The target is a group-specific protein from Bacillales.

Target sequence: MKVESEKALRVKSLSQDILEHLMEDSTSYNHEDLKHVIEMLSRSVSDLATLYTDRECDHETALKGTISKMRISYNVLQYKETSKLVRKQDKYHPQP

Starting nanobody, numbered sequentially along the chain: EVQLVESGGGLVQAGGSLRLSCVASGITLDDDGLAWYRQPPGNERDWVATIIDGDTSYADSVKGRFTVSRDNAKNTLYLQMNSLEPEDTATYYCWDYENYIWGQGTLVTVSS

In silico complex, binder last:
């Protein structure tokens, strides 16, 4: 399978992961985190549109950047959900 | 072994400036999405700023006052903080979205 195919499948998988997380998550996020996620996803859509419209675009670099921004989005949603549940601890790394 | 180490925190008067640094070892920061978070005393960690691919994003509370940047040659992430306010008092952490690691934090105290 081509490397471009694999990155595109990764983008699809991340999109599904984010949607699945949001569907099962009943907590409210603060607006700063949501704006951050919306910004990253909007930039991801822009990257993907560029792949379609710009024949000179480096597809490997654009897909890598898209994957990174979608991972930021997923991380923010996961991290803030965890942080919101725990308010009383001195340190806040995932594994106390 | 992979580490992020923050430095540059301290006590500063309201209206003052500080520059924080986050130095990586064991990894290169190159293309990684990187962020600054802060934890005010007795509160949860809050997002401050993110940098990826030369693009920057900021929380509304710091927009126009803080600037995130990176120097890949020094494997370092920076946060320039200007016009500091007492509500900026917090421990500041850097975060690497690719490797899922935090730094140990650097304390910033802004006095009135």
């Amino acid at each position: 399978m081509k490397v471009e195919s694999e990155k595109a499948l990764r983008v699809k998988s991340l999109s599904q992961d984010i949607l699945e997380h949001l569907m099962e998550d009943s907590t409210s996020y603060n607006h700063e985190d949501l704006k951050h996620v919306i910004e990253m996803l909007s930039r991801s859509v822009s990257d993907l549109a560029t792949l379609y419209t710009d024949r000179e675009c480096d597809h490997e670099t654009a897909l890598k950047g898209t994957i990174s921004k979608m991972r930021i989005s997923y991380n923010v949603l996961q991290y803030k959900e965890t942080s919101k549940l725990v308010r009383k601890q001195d340190k806040y790394h995932p594994q106390p | 072994e992979v580490q992020l180490v923050e430095s540059g925190g301290g006590l500063v008067q309201a209206g003052g400036s500080l520059r924080l640094s986050c130095v990586a070892s064991g990894i290169t920061l190159d293309d990684d999405g990187l962020a600054w978070y802060r934890q005010p005393p007795g509160n949860e960690r809050d997002w401050v700023a993110t940098i990826i691919d030369g693009d920057t994003s900021y929380a509304d509370s710091v927009k126009g006052r803080f600037t995130v940047s990176r120097d890949n040659a020094k494997n370092t992430l920076y946060l320039q903080m200007n016009s500091l306010e007492p509500e900026d008092t917090a421990t500041y952490y850097c975060w690497d979205y690719e490797n899922y690691i935090w730094g140990q934090g650097t304390l910033v105290t802004v006095s009135s």

All structures and effects of sequence changes described here are computed predictions, not measurements.

Q: In the starting binder, our first reference, CDR2 residue Asp55 forms a salt bridge with the target's Arg43, and Ser57 hydrogen-bonds to the target's Glu39. Do D55E and S57K leave predicted binding intact?

A: No, they impair it severely, and the reference stays. The variant cannot be placed reliably on the target. A long lysine may fit poorly where serine made a short hydrogen bond, though this pair alone cannot assign blame.

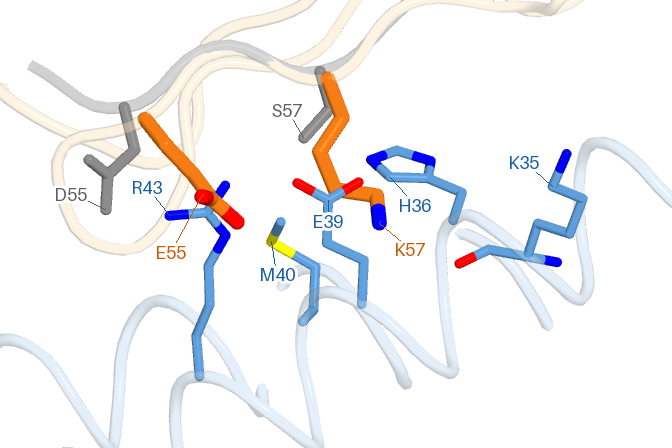
D55E and S57K overlaid on the reference pose near target Glu39 and Arg43, with old side chains gray, new ones orange and target residues blue. Only one of the repeated predictions is pictured each time, with dashes for its possible hydrogen bonds; some don't hold up in repeat predictions, and the text doesn't count them.

Q: In CDR3, Tyr97 rests against the target's Ile72 and Asn75, while Glu98 pairs with its Arg71. Do Y97V and E98D tend to improve or spoil predicted binding?

A: They tend to spoil it, and both are dropped. No dependable pose emerges. Each side chain is shortened, so lost reach is a plausible cause.

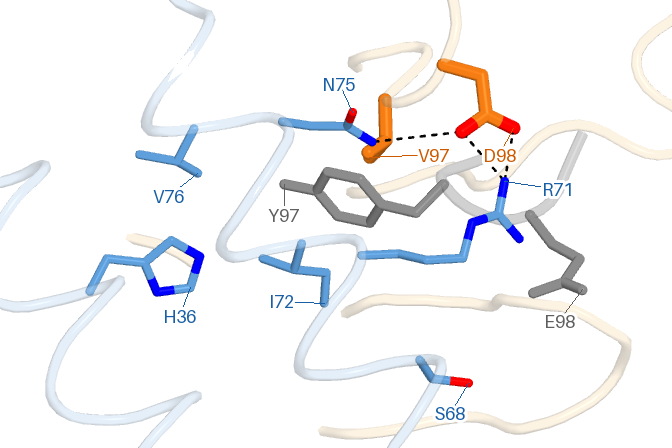
Y97V and E98D with target Arg71, Ile72 and Asn75.

Q: Asp31 in CDR1 forms a salt bridge with the target's Lys64, and Asp53 in CDR2 grazes its Gly65 and Lys69. Is the D31V, D53M variant predicted to bind more tightly than the reference?

A: No, less tightly, so it is set aside. The pose shifts, leaving Val31 only brushing the target's Lys64 and Met53 brushing its Thr61 and Gly65. Removing acids near target lysines probably costs attraction that the hydrophobic replacements do not repay.

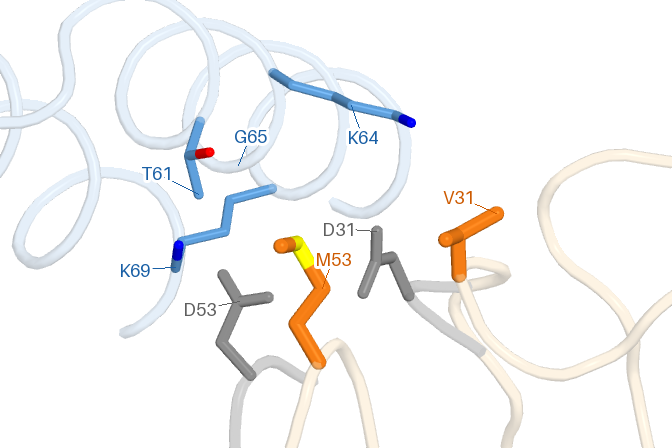
D31V and D53M with target Thr61, Lys64, Gly65 and Lys69.

Q: Does D55E alone, lengthening the acid that pairs with the target's Arg43, leave predicted binding intact?

A: Yes, essentially untouched, and the reference keeps Asp55. Glu55 bridges to the target's Arg43 and Lys69, and the backbone of binder Thr56 gains a hydrogen bond to Arg43. The glutamate also nears the target's Asp47, and repulsion may cancel the gains. This points to S57K as the likelier problem in the first variant.

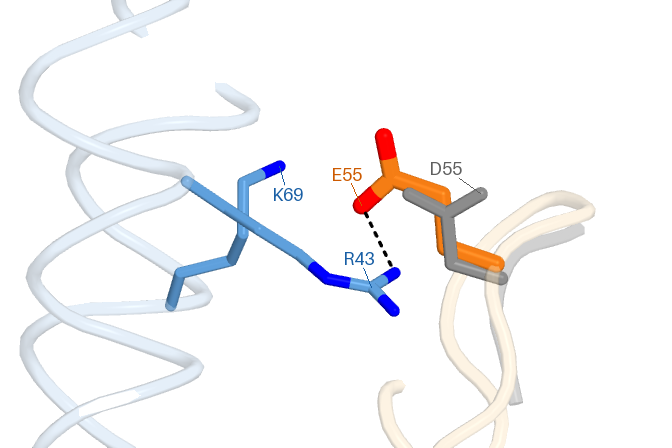
D55E with target Arg43 and Lys69.

Q: Asp53 lightly contacts the target's Gly65 and Lys69, and Tyr100 in CDR3 skims its Arg71 and Asn75. Would you expect D53I with Y100K to improve or spoil binding?

A: The pair is predicted to spoil it badly and is discarded. The binder finds no trustworthy placement. Losing an acid and adding a base may be unfavorable beside these positive target residues.

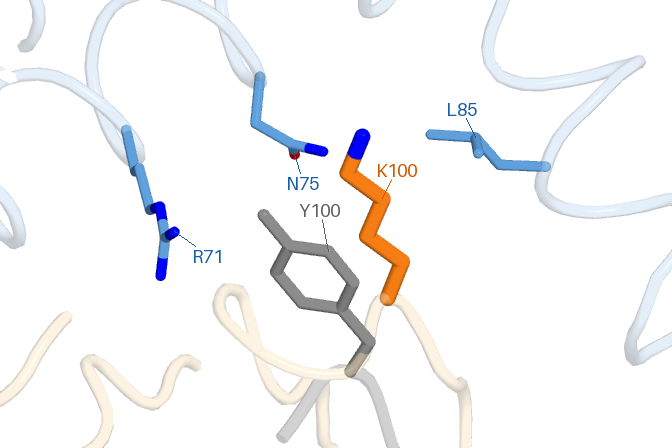
Y100K with target Arg71, Asn75 and Leu85.

Q: Does Y100D, replacing the ring at the edge of the target's Arg71 and Asn75 with an acid, give tighter predicted binding than the reference?

A: No, weaker, and Tyr100 stays. The pose is again uncertain. Since an acid also fares poorly, charge alone seems an inadequate explanation at this position. The tyrosine may support the loop in a way its faint contacts do not reveal.

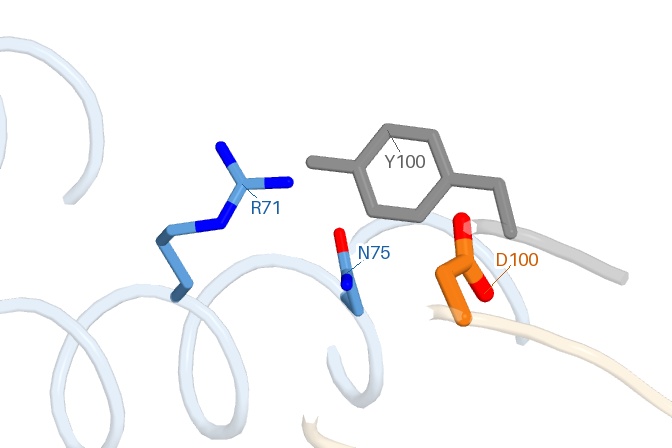
Y100D with target Arg71 and Asn75.

Q: Glu98 makes a salt bridge with the target's Arg71. Does E98F leave predicted binding intact?

A: Yes, and it improves it, making this variant the reference. Phe98 lies against the target's Ser68, Arg71 and Ile72. Elsewhere, binder Thr50 settles against target His36, Asp55 gains a salt bridge to target Lys69, and the Thr56 backbone hydrogen-bonds to target Arg43. A ring can cover both isoleucine and the long arginine side chain, which probably outweighs an exposed charge pair.

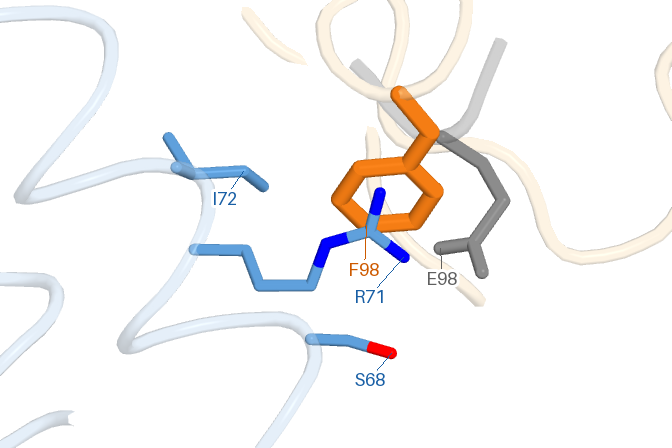
E98F with target Ser68, Arg71 and Ile72.

Q: Tyr97 now touches the target's Ile72, Asn75 and Val76, with a backbone hydrogen bond to Asn75, which Tyr100 also grazes. Do Y97F and Y100K tend to help or harm predicted binding?

A: They harm it greatly, and the reference is unchanged. The binder adopts a different pose, with Phe97 against the target's His36, Met40, Ile72 and Val76, and Lys100 paired with its Asp33. That new salt bridge belongs to a less favorable arrangement. Earlier losses involving position 100 cast suspicion on the lysine.

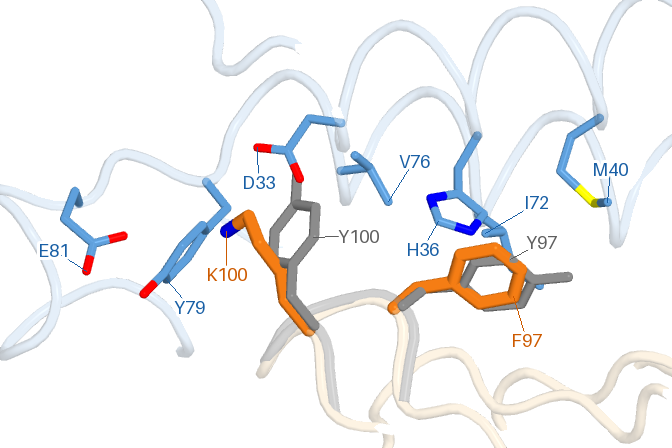
Y97F and Y100K, with the old binder overlaid on the new pose, near target Asp33, His36, Met40, Ile72 and Val76.

Q: Asp55 pairs with the target's Arg43 and Lys69, and Ser57 bonds to its Glu39. Is the D55W, S57M variant expected to bind more tightly than the reference?

A: No, far less tightly, and neither substitution is kept. No reliable complex is predicted. These bulky, largely nonpolar side chains probably cannot replace the salt bridges and hydrogen bond.

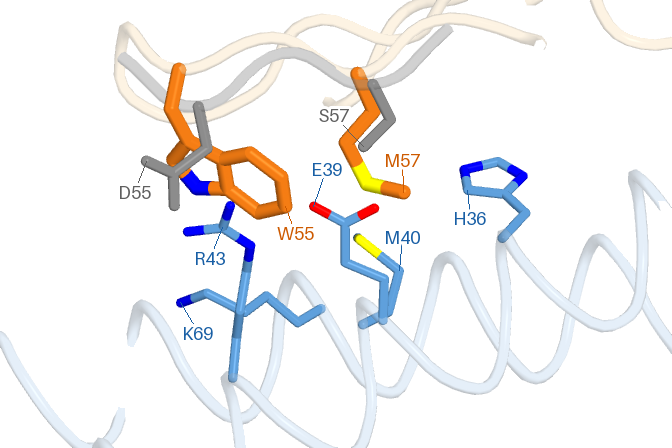
D55W and S57M with target Glu39, Arg43 and Lys69.

Q: Does S57P, at the serine that hydrogen-bonds to the target's Glu39, preserve predicted binding?

A: No, it impairs it, so Ser57 remains. Proline touches Glu39 but cannot donate a hydrogen bond, and the pose shifts. Binder Glu44, Arg45 and Trp47 gain polar contacts with target Lys80, Tyr79 and His36, respectively. However, binder Asp31 loses target Lys64, and Ile52 loses target Ser68. The missing hydroxyl or a stiffer backbone could be responsible.

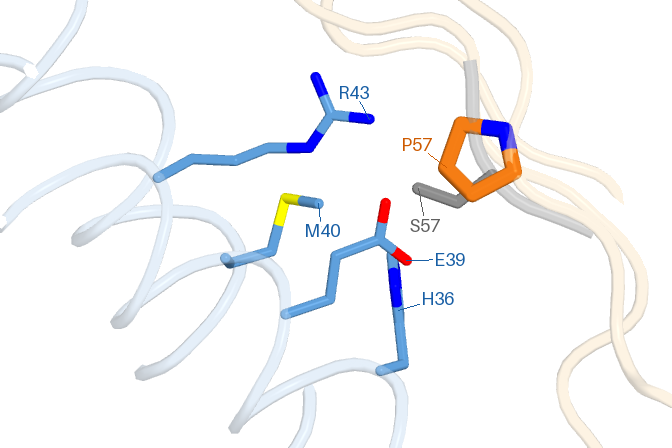
S57P with target His36, Glu39, Met40 and Arg43.

Q: Ile52 in CDR2 sits against the target's Ser68 and Ile72, while Tyr100 just reaches its Asn75. Are I52V and Y100K predicted to improve or spoil binding?

A: They spoil it severely and are not carried forward. The pose cannot be determined. Y100K has now accompanied large losses with different partners, so it is the stronger suspect, and little can be concluded about valine.

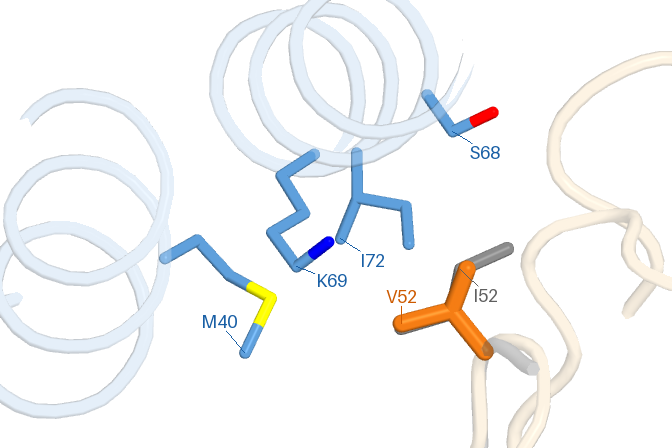
I52V overlaid on the reference pose with target Ser68, Lys69 and Ile72.

Q: Tyr100 brushes the target's Asn75, and its CDR3 neighbor Ile101 has no consistent target contact. Does the Y100F, I101H variant bind more tightly than the reference in the prediction?

A: No, much less tightly, and it is dropped. Phe100 leans on the target's Arg87, while His101 still makes no lasting contact. The contacts do not explain so large a loss. Either the tyrosine hydroxyl or the isoleucine might help shape the loop.

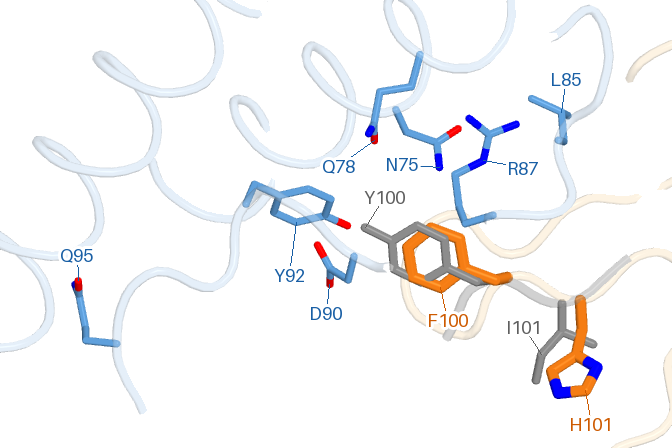
Y100F and I101H with target Asn75, Gln78 and Arg87.

Q: Phe98 covers the target's Ser68, Arg71 and Ile72, with Tyr100 at the fringe of its Asn75. Do F98I and Y100R leave predicted binding intact?

A: No, they impair it heavily, and the reference stands. No credible pose appears. Isoleucine lacks the broad face of a ring, and arginine adds positive charge near the target's Arg71. Either could contribute.

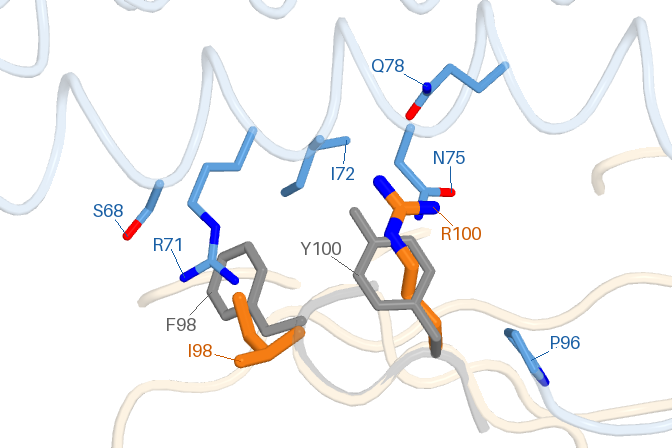
F98I and Y100R overlaid on the reference pose with target Ser68, Arg71, Ile72 and Asn75.

Q: Gly54 in CDR2 has no regular target contact, while Tyr97 lies on the target's Ile72, Asn75 and Val76. Do G54D and Y97F tend to improve or spoil predicted binding?

A: They tend to improve it, and both enter the reference. Phe97 retains those contacts and the backbone hydrogen bond to Asn75, while Asp54 gains no stable partner. The contacts thus leave the gain unexplained. A less polar ring may suit this patch, or the acid may complement nearby positive charge. Phe97 is evidently tolerated, which further implicates Y100K in their earlier pairing.

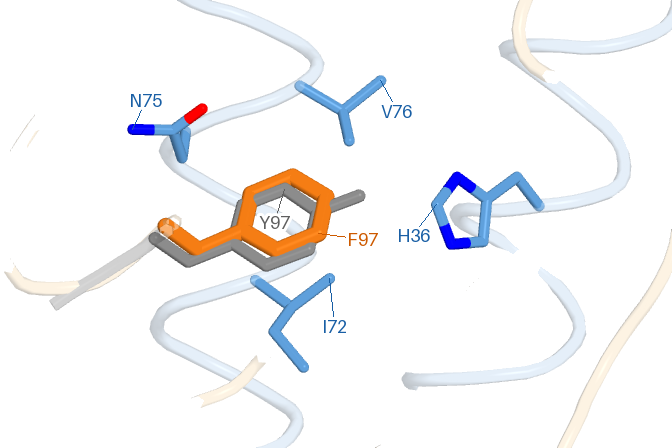
Y97F with target His36, Ile72, Asn75 and Val76.

Q: Asp55 bridges the target's Arg43 and Lys69, and Phe98 rests on its Ser68, Arg71 and Ile72. Is the D55N, F98Y variant predicted to bind more tightly than the reference?

A: No, far less tightly, so both are rejected. Its placement is unresolved. Asparagine keeps the shape but removes the charge needed for salt bridges, while tyrosine's hydroxyl may be hard to accommodate. Their effects cannot be separated.

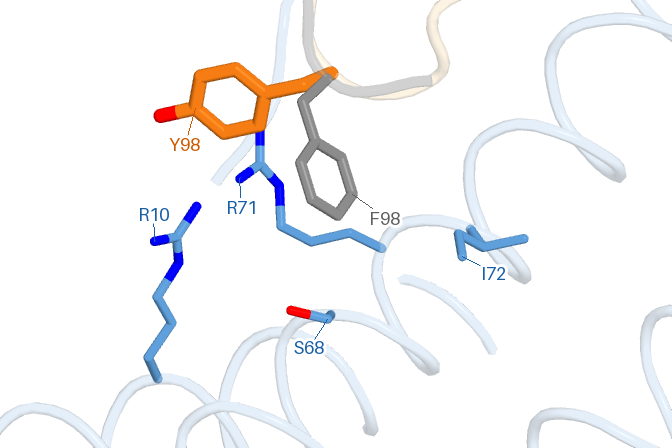
F98Y overlaid on the reference pose with target Ser68, Arg71 and Ile72.

Q: Ile52 contacts the target's Ser68 and Ile72, and Asp55 pairs with its Arg43 and Lys69. Do I52V and D55E leave predicted binding intact?

A: Yes, and they improve it, giving a new reference. The pose shifts, and Val52 keeps Ile72 but leaves Ser68. Glu55 holds its salt bridges and now also lies along Lys69, despite approaching the target's Asp47. Binder Lys63 no longer sits near the like-charged target Lys35. D55E alone was neutral in the starting design, so the gain may come from valine, the combination or the intervening substitutions.

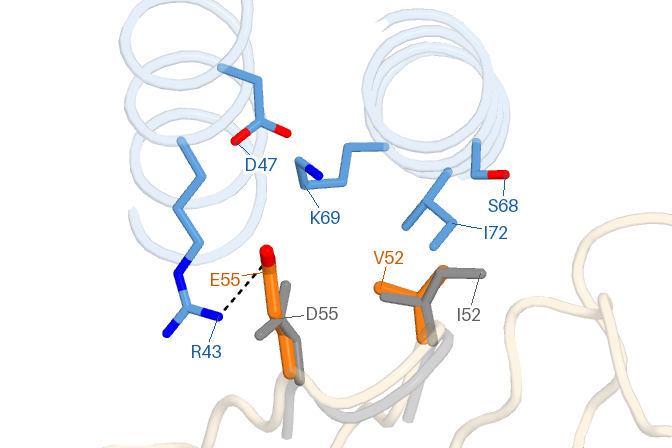
I52V and D55E with target Arg43, Asp47, Ser68, Lys69 and Ile72.

The best design overall carries I52V, G54D, D55E, Y97F and E98F. It is predicted to bind far better than the start, although its modelled interface is only moderately confident.

Final sequence: EVQLVESGGGLVQAGGSLRLSCVASGITLDDDGLAWYRQPPGNERDWVATIVDDETSYADSVKGRFTVSRDNAKNTLYLQMNSLEPEDTATYYCWDFFNYIWGQGTLVTVSS

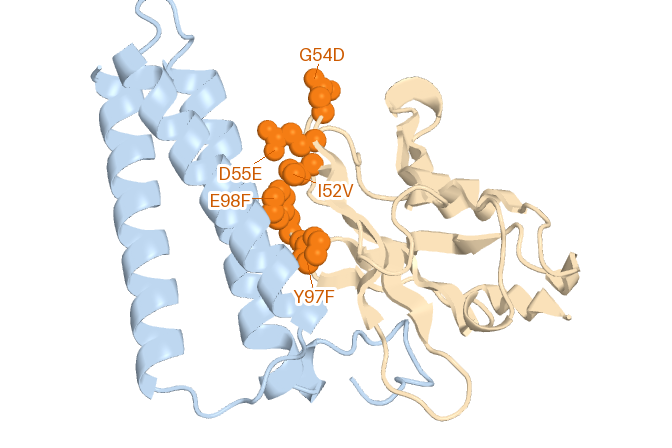
The whole final complex, with the target pale blue, the binder pale orange and the changed side chains as orange spheres.

The predictions favor hydrophobic cover around the target's Ile72, supplied by phenylalanines at binder positions 97 and 98 and an aliphatic residue at 52. Phe98 has the clearest support, since it helped on its own. Around this patch, they favor an acid at 55 for the target's Arg43 and Lys69, a small hydrogen-bond donor at 57 for its Glu39, and probably an acid at 31 for its Lys64. Binder Trp47 and Thr50 meet target His36, Asp60 meets target Lys35, Trp95 meets target Asn75, and Trp102 meets target Tyr79, but these positions were never varied.

The predictions also favor keeping Tyr100, which in the final design contacts the target's Asn75 and Arg87. Every variant replacing it fared worse, as did those with hydrophobic residues at 53, neutral residues at 55, or lysine, methionine or proline at 57. Most of those substitutions came in pairs, so the firmest ones to avoid are Y100D and S57P, each predicted to weaken binding on its own.